The starting design was a 123-residue nanobody (VHH) set against a mostly helical surface of its target, an ECF-subfamily RNA polymerase sigma-70 factor from Chitinophaga. All structures and outcomes described here were computed predictions, and none was tested by experiment.

Target sequence: MGDAEVNTLWQAVCGADDQSAFRTLFDGFYQRLVRFAADLAGTREAAEEIVSDVFVQLWKNRRQTGGVIRLKTYLYTAVRHRSYNYVRDHQQHRWLGLDSIEEPAETGQHPSLEWKELQQQLDAAVDRLSPQCRTVFRMVREEGFKYKEVAAILDISPRTVETQLVRAVTRLRETLQAVQHPVR

Starting nanobody sequence: DVQLVESGGGLVQPGGSLRLSCAASGRTSSIEDMGWFRQAPGKEREFIGAINVGFGITYYALSEKGRFTISRDNSKNTLYLQMNSLRPEDTAVYYCAARARVAPGSRRIRIYWGQGTLVTVSS

This is the structural model for those sequences.
């Protein structure tokens, strides 16, 4: 879903209370925002609650936020804000109980063929990145945020964004080289 | 795996200060949070605070009264606990802990523990 389509849908929401347009925006952002929030808040359950709350508030405040320039930036900023607050307010649950706090395992997306195997290795390589490195990489490469936007959204320096992105690209390049040139 | 080694414990007088360190090694890129716990004699292990490694968000136990500060040196994978205005009731073994993925590509989290460092606050 491109920036022009997002803007068109958002104008329909703000100007005509278009619930179908709002649902399209929700469906288009939900999984990406949940993944982003889960990296911050620690569990998918918390992340889904956070993202749902952001969309509830977005609808309720549509007249006050109507004409806001960059809905994607607004959504990521709102999710980051709520995720940071969630961590500060609920921190002890991340350390409860046993030797492990298990997150749901990534479900199989096992189509077939060599293309699926390469994509699985790339996905695994991204998941092996440190949380900050992974988040920065996805925001820049998957969402198309500029470095300054990522820095502002995450409340980190632009130099940190650059360093983490370089690290991510380097490690992914090493992974691709290993796949294309397996151990002799 | 992730290994954690605490240092900096010792004997300190009431009102004094002490800084604990925790060096992380091994698969440190899998670490998502690092934190400090303590266990006083005869008591259960108590959460002090932690830092989200990815975004630098520190968070503390609700009972924490602002005498302790957590920070981290990302370049050295070292977690710090600065303790000020120490009191005899702060006497405990202090443990470093990390929440980390169990394997590359896994979303499963395990808590790894250091061996602890003893802090004694006494005259």
């Amino acid at each position: 879903m491109g920036d022009a389509e997002v803007n068109t849908l958002w104008q329909a929401v703000c100007g005509a209370d278009d619930q179908s347009a709002f649902r399209t925006l929700f469906d288009g952002f939900y999984q990406r925002l949940v993944r982003f929030a889960a990296d911050l808040a620690g569990t998918r359950e918390a992340a889904e609650e956070i993202v749902s709350d952001v969309f509830v508030q977005l609808w309720k405040n549509r007249r006050q936020t109507g004409g806001v320039i960059r809905l994607k930036t607004y959504l990521y900023t709102a999710v980051r804000h709520r995720s940071y607050n969630y961590v500060r307010d609920h921190q002890q649950h991340r350390w409860l109980g046993l030797d492990s706090i298990e997150e749901p395992a990534e479900t199989g997306q096992h189509p077939s063929l060599e293309w699926k195997e390469l994509q699985q290795q790339l996905d695994a390589a991204v998941d092996r990145l440190s949380p900050q490195c992974r988040t920065v990489f996805r925001m820049v490469r998957e969402e198309g945020f500029k470095y300054k936007e990522v820095a502002a959204i995450l409340d980190i320096s632009p130099r940190t964004v650059e360093t983490q992105l370089v690290r991510a690209v380097t490690r992914l390049r090493e992974t691709l080289q290993a796949v294309q040139h397996p151990v002799r | 795996d992730v290994q954690l080694v605490e240092s900096g414990g010792g004997l300190v007088q009431p009102g004094g200060s002490l800084r604990l360190s925790c060096a992380a090694s091994g698969r440190t890129s899998s670490i998502e949070d690092m934190g400090w716990f303590r266990q006083a004699p005869g008591k259960e292990r108590e959460f002090i605070g932690a830092i989200n490694v990815g975004f630098g968000i520190t968070y503390y136990a609700l009972s924490e009264k602002g005498r302790f500060t957590i920070s981290r040196d990302n370049s050295k994978n070292t977690l710090y606990l600065q303790m000020n205005s120490l009191r005899p009731e702060d006497t405990a073994v202090y443990y470093c802990a990390a929440r980390a993925r169990v394997a590359p590509g896994s979303r499963r989290i395990r808590i790894y523990w250091g061996q602890g460092t003893l802090v004694t606050v006494s005259s």

Residues are numbered sequentially along each chain, without an antibody numbering scheme. The binder's D33, F37, F47, A50, A97, R99 and I111 gathered around target W95, and D33 also formed a salt bridge with target R94. In CDR2, F55 lay among target L40, Y84, Q132, T135 and L154, I57 rested on target Y84 and R88, and Y59 hydrogen-bonded to W95. CDR3 reached target R128 and E102. Each step below was made on the running best, initially this design, and compared with it.

## Step 1: position 29

Changing S to R at position 29, in CDR1, left predicted binding about the same. The serine had only grazed target S130, and the arginine ended up near target R167, another positive charge. The longer side chain found no complementary partner and was not kept.

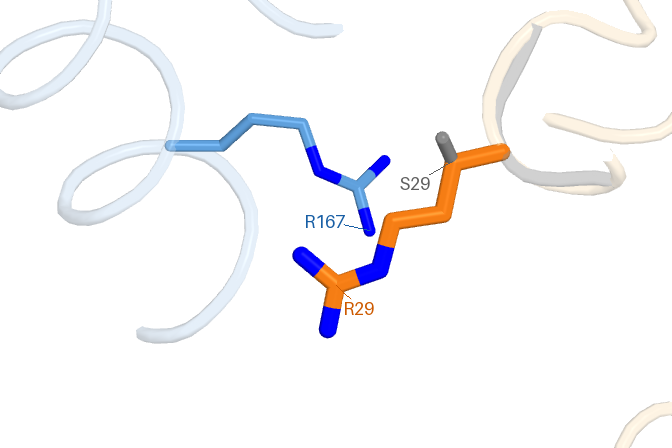
S to R at position 29 near target R167, with the old binder laid onto the new pose, the old side chain in gray, the new one in orange and the target in blue. Each close-up shows one of several predicted models, with close polar atoms joined by dashes; the text goes by what most predictions agree on, which may be fewer bonds.

## Step 2: positions 106 and 108

Two CDR3 changes, S to R at position 106 and R to N at position 108, together made little difference in silico. Position 106 went from no stable contact to brushing target P104. Position 108 traded its salt bridge with target E102 for packing and a hydrogen bond to that residue's backbone, possibly an even exchange. The running best stood.

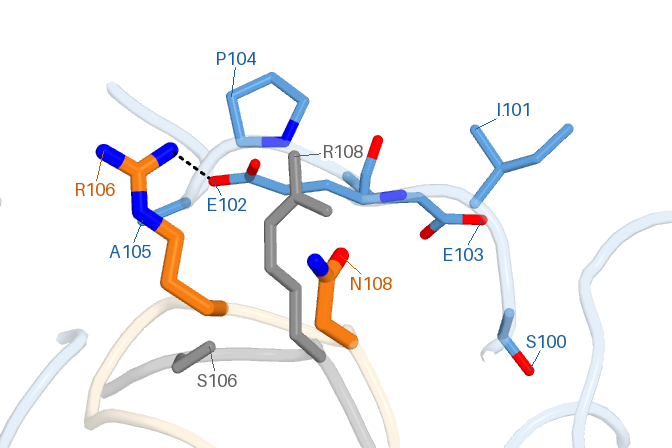
S to R at position 106 and R to N at position 108, beside target S100 through A105.

## Step 3: position 55

The change from F to H at position 55, in CDR2, was predicted to impair binding. The phenylalanine had touched target L40, Y84, Q132, T135 and L154, whereas the variant could not be placed reliably. Histidine is also aromatic, but smaller and more polar, so it probably suited this largely nonpolar patch less well. F55 stayed.

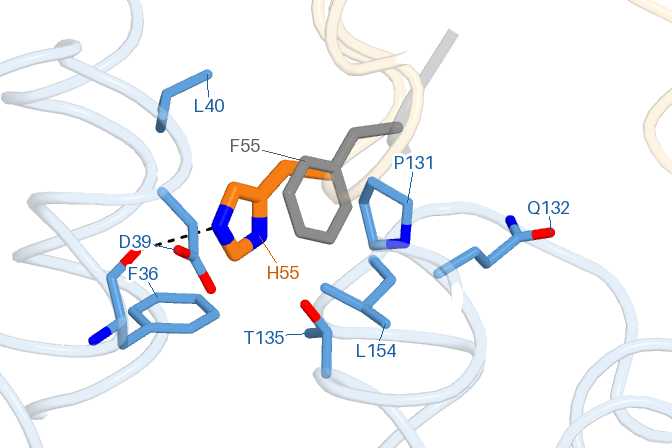
F to H at position 55, among target residues including L40, Q132, T135 and L154.

## Step 4: position 57

With I to P at position 57, in CDR2, the modelled interaction got much stronger. The isoleucine had leaned on target Y84 and R88, and the proline lay against Y84 and V87. Nearby, binder V53 gained a backbone hydrogen bond to target Q132, and binder F55 left target L40 to meet V136 and I156. Binder R107 also no longer sat close to the like-charged target R134.

Proline restricts the backbone, so it may have held the loop in a shape that seated its neighbours better. This design became the running best.

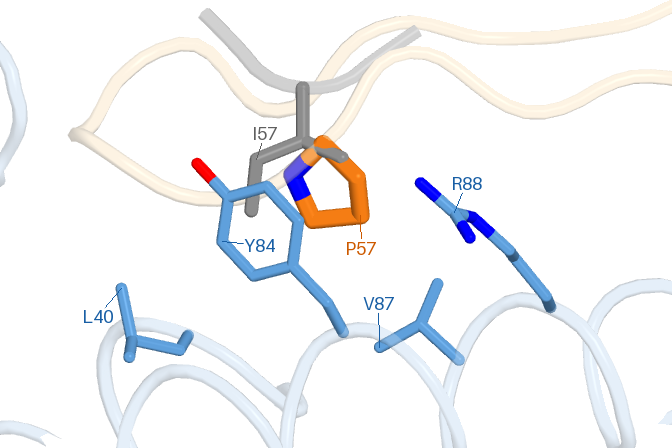
I to P at position 57, with target L40, Y84, V87 and R88.

## Step 5: positions 103 and 106

Combining A to S at position 103 with S to R at position 106 was expected to leave affinity essentially unchanged. Neither CDR3 position held a consistent contact before or after, so the new polar groups apparently had nothing to engage. Neither change was carried forward.

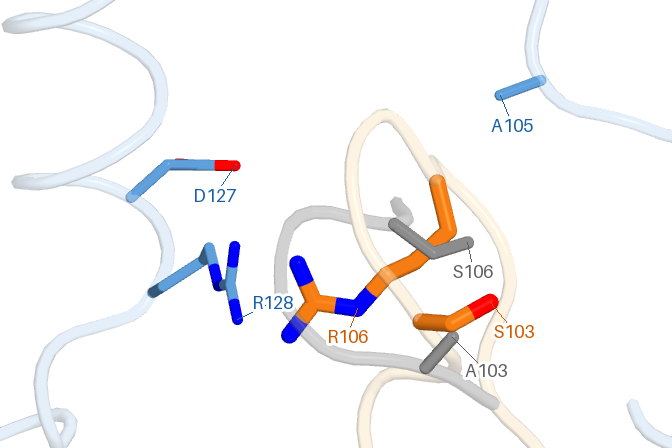
A to S at position 103 and S to R at position 106, with target A105, D127 and R128.

## Step 6: position 57

The variant with P to Y at position 57 underperformed the running best by a wide margin in silico. Tyrosine still touched target Y84 and V87 and added a hydrogen bond to the backbone of target L40, but the binder shifted. Its V53 lost the bond to target Q132, and its F55 moved from target V136 and I156 to L40 and P131. A new local bond seemingly could not pay for unseating the loop, and P57 was retained.

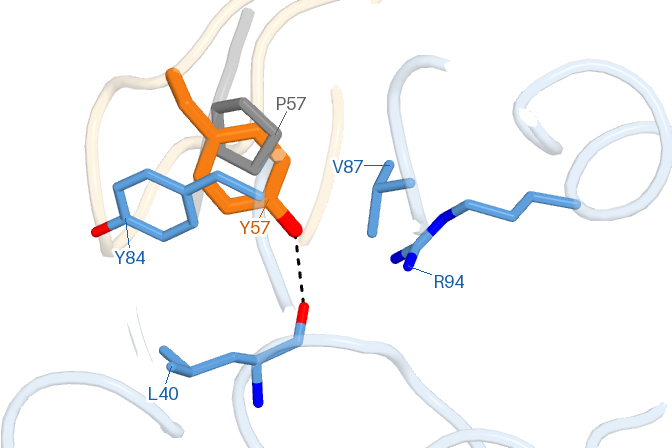
P to Y at position 57, with target L40, Y84, V87 and R94.

## Step 7: position 108

On its own, R to N at position 108 left the modelled interaction about as strong as before. In the running best, this CDR3 arginine rested on target P104. The asparagine instead met target E102 and E103 and hydrogen-bonded to the E103 backbone. This stretch of the target appeared to accept either side chain, and the change was not adopted.

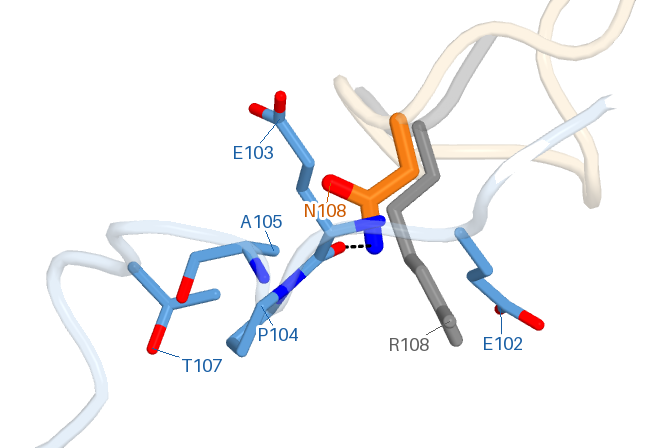
R to N at position 108, beside target E102, E103, P104, A105 and T107.

## Step 8: positions 55 and 57

Together, F to D at position 55 and P to S at position 57 were expected to reduce affinity sharply. F55 had nestled against target Q132, T135, V136, L154 and I156, and P57 against target Y84 and V87. The variant had no dependable placement. A charge in a nonpolar patch or a looser CDR2 could each have been responsible, and the pair was discarded.

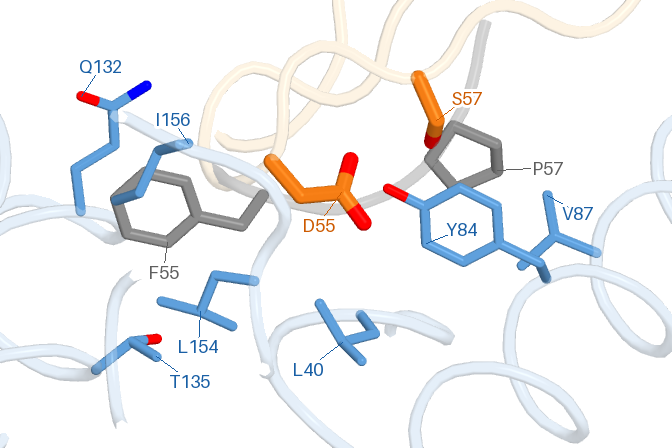
F to D at position 55 and P to S at position 57, laid onto the earlier design's pose, with target residues including Y84, V87, L154 and I156.

## Step 9: positions 56 and 97

The modelled interaction got far weaker with G to D at position 56, in CDR2, and A to I at position 97, in CDR3. The glycine had lightly touched target L40 and Y84, and the alanine had sat against target W95. No trustworthy bound arrangement emerged for the variant. Aspartate may have strained the loop, or isoleucine may have crowded W95, but the effects could not be separated. Both changes were dropped.

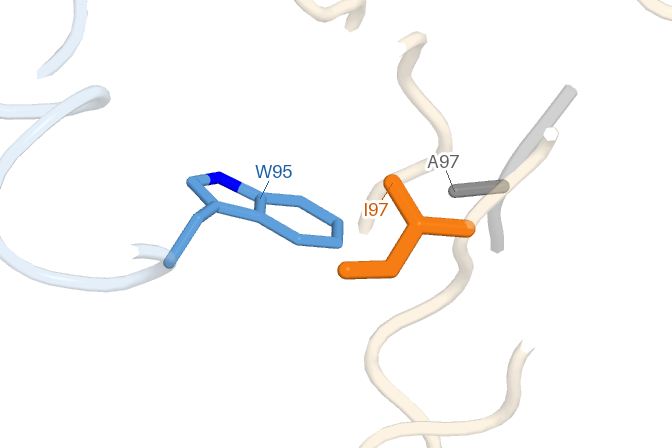
A to I at position 97, beside target W95.

## Step 10: positions 33 and 111

A design carrying D to Q at position 33, in CDR1, and I to P at position 111, in CDR3, underperformed in silico. The neutral glutamine stayed against target W95 but lost the salt bridge to target R94. The proline gave up the isoleucine's contacts with target W95 and L98. Elsewhere, binder P57 parted from target V87, and binder R101 lost a hydrogen bond to the backbone of target D127. Either change could have contributed, and neither was kept.

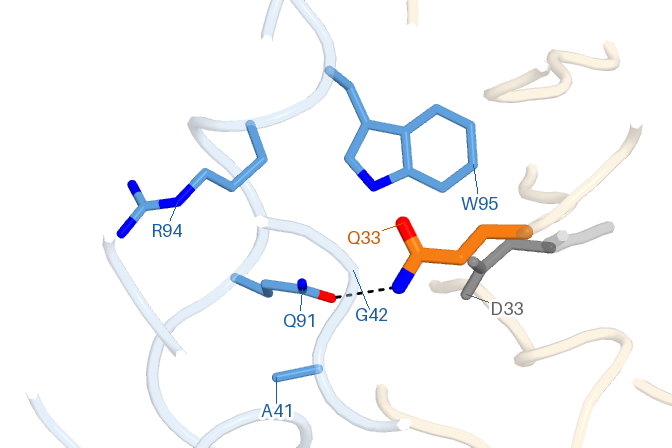
D to Q at position 33, with target A41, G42, Q91, R94 and W95.

## Step 11: positions 52 and 55

Within CDR2, N to D at position 52 plus F to M at position 55 was predicted to impair binding severely. N52 had skimmed target D39 and L40, while F55 had occupied the patch around target V136 and L154. The variant's position was too uncertain to read contacts from. Aspartate might have repelled D39, and flexible methionine might have replaced a flat ring poorly. The running best was unchanged.

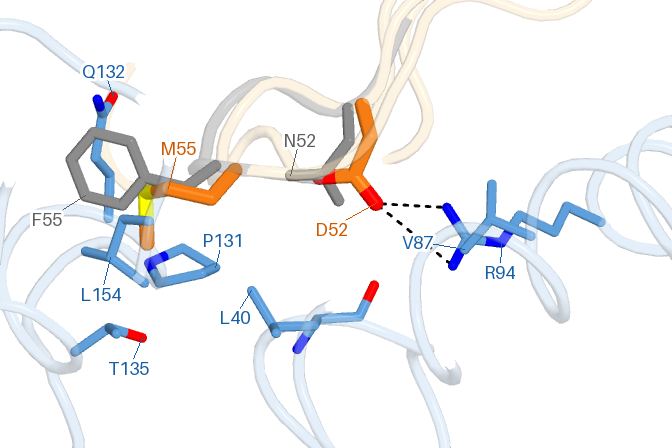
N to D at position 52 and F to M at position 55, with target residues including L40, Q132, T135 and L154.

## Step 12: position 33

The single CDR1 change D to N at position 33 was expected to reduce affinity. Asparagine kept the contact with target W95 but not the salt bridge to target R94. Hydrogen bonds from binder Y59 to target R94 and from binder R101 to the target D127 backbone also disappeared, although binder N52 gained one to the target L40 backbone. Because asparagine nearly matches aspartate in shape, the missing charge was the likeliest cause. D33 remained.

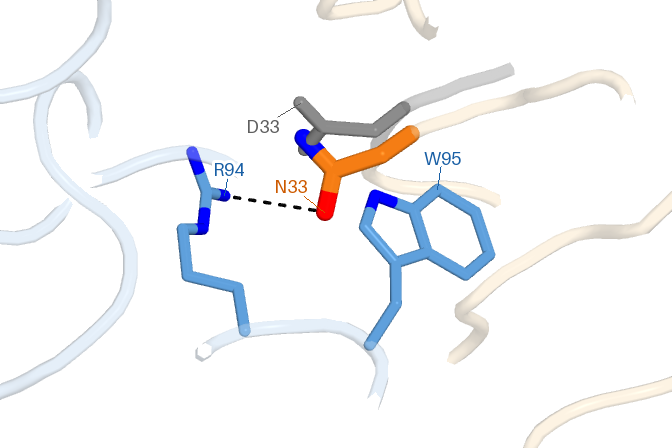
D to N at position 33, beside target R94 and W95.

## Step 13: position 55

After F to T at position 55, the modelled interaction became much weaker. The ring had spanned target Q132, T135, V136, L154 and I156, and without it the binder found no convincing seat. Threonine was probably too short and polar to cover that surface, consistent with the histidine result. The change was set aside.

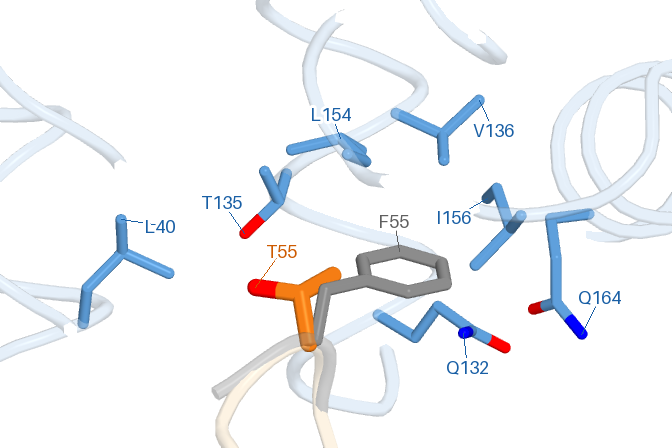
F to T at position 55, among target residues including Q132, T135, V136, L154 and I156.

## Step 14: position 57

Changing P to S at position 57 gave a design that greatly underperformed in silico. Proline had lain against target Y84 and V87, but the serine variant could not be positioned with confidence. Serine offers neither the nonpolar ring nor the backbone restraint, and either loss may have mattered. The running best kept its proline.

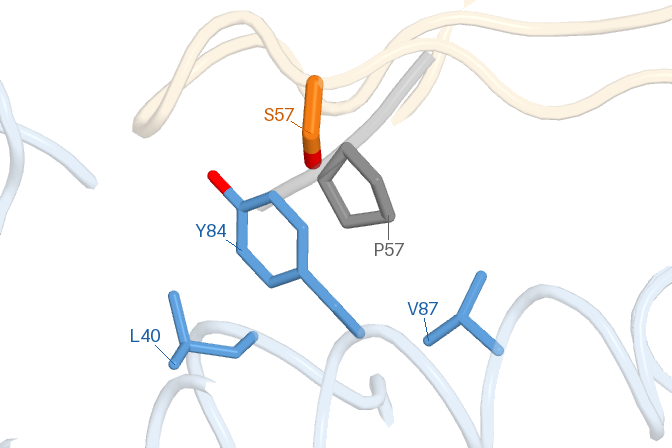
P to S at position 57, laid onto the earlier design's pose, with target L40, Y84 and V87.

## Step 15: positions 108 and 109

In CDR3, R to N at position 108 with I to F at position 109 was predicted to improve binding. Position 108 went from resting on target P104 to grazing E103, and position 109 exchanged faint contacts with target L98 and E102 for an equally faint one with G42. These contacts alone did not explain the gain.

Elsewhere, binder R99 gained a hydrogen bond to the target G42 backbone, and binder R101 swapped its bond to the target D127 backbone for a salt bridge with target D39. Binder E32, less favorably, also came near the like-charged D39. Since the change at 108 had been neutral alone, F109 probably helped rearrange the loop, by itself or with N108. Both changes entered the new running best.

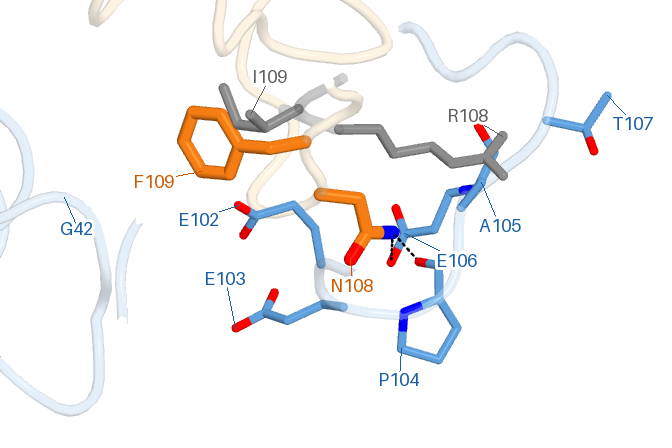
R to N at position 108 and I to F at position 109, with target G42 and E102 through T107.

## Step 16: position 35

The change from G to F at position 35, in CDR1, was expected to reduce affinity greatly. The glycine had only just reached target W95, and the variant yielded no reliable complex. A bulky ring probably took up room that the tryptophan needed, and it was not kept.

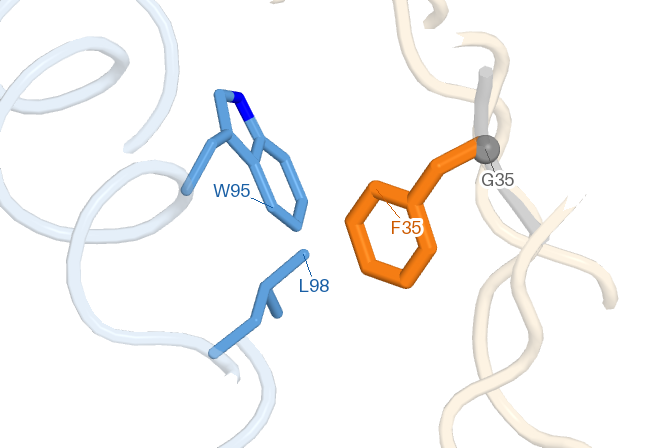
G to F at position 35, beside target W95 and L98.

## The resulting design

The overall best came from step 15 and far outperformed the starting design in silico, with a confidently predicted interface. It carried I to P at position 57, R to N at position 108 and I to F at position 109.

Final nanobody sequence: DVQLVESGGGLVQPGGSLRLSCAASGRTSSIEDMGWFRQAPGKEREFIGAINVGFGPTYYALSEKGRFTISRDNSKNTLYLQMNSLRPEDTAVYYCAARARVAPGSRNFRIYWGQGTLVTVSS

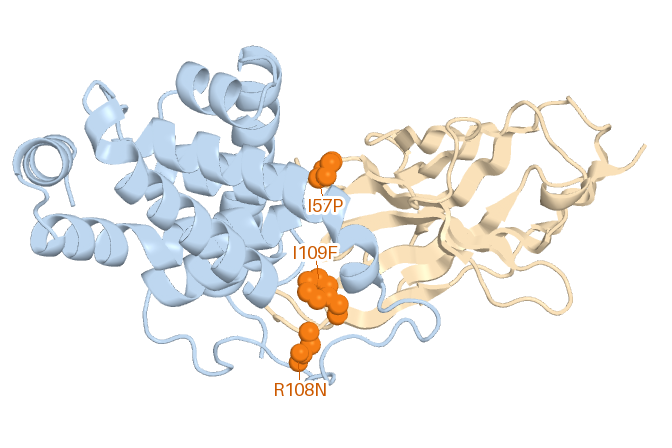
The whole final complex, with the target in pale blue, the binder in pale orange and the side chains that differ from the start as orange spheres.

The predictions favored a binder that enclosed target W95 with F37, F47, A50, Y59, A97, R99 and I111, left room with glycine at 35, and offered target R94 a negative charge at 33. In CDR2, they favored a large nonpolar ring at 55, against target V136, L154 and I156, and proline at 57, against target Y84 and V87, with the neighbouring backbone bonded to target Q132. In CDR3, they favored N108 with F109, accompanied by a salt bridge from R101 to target D39, while the changes tried at binder positions 29, 103 and 106 offered nothing.

The predictions argued against smaller or polar side chains at 55, replacing proline at 57, neutralizing 33 and adding bulk at 35. The changes at 52, 56, 97 and 111 also warranted caution, though each was seen only as half of a pair.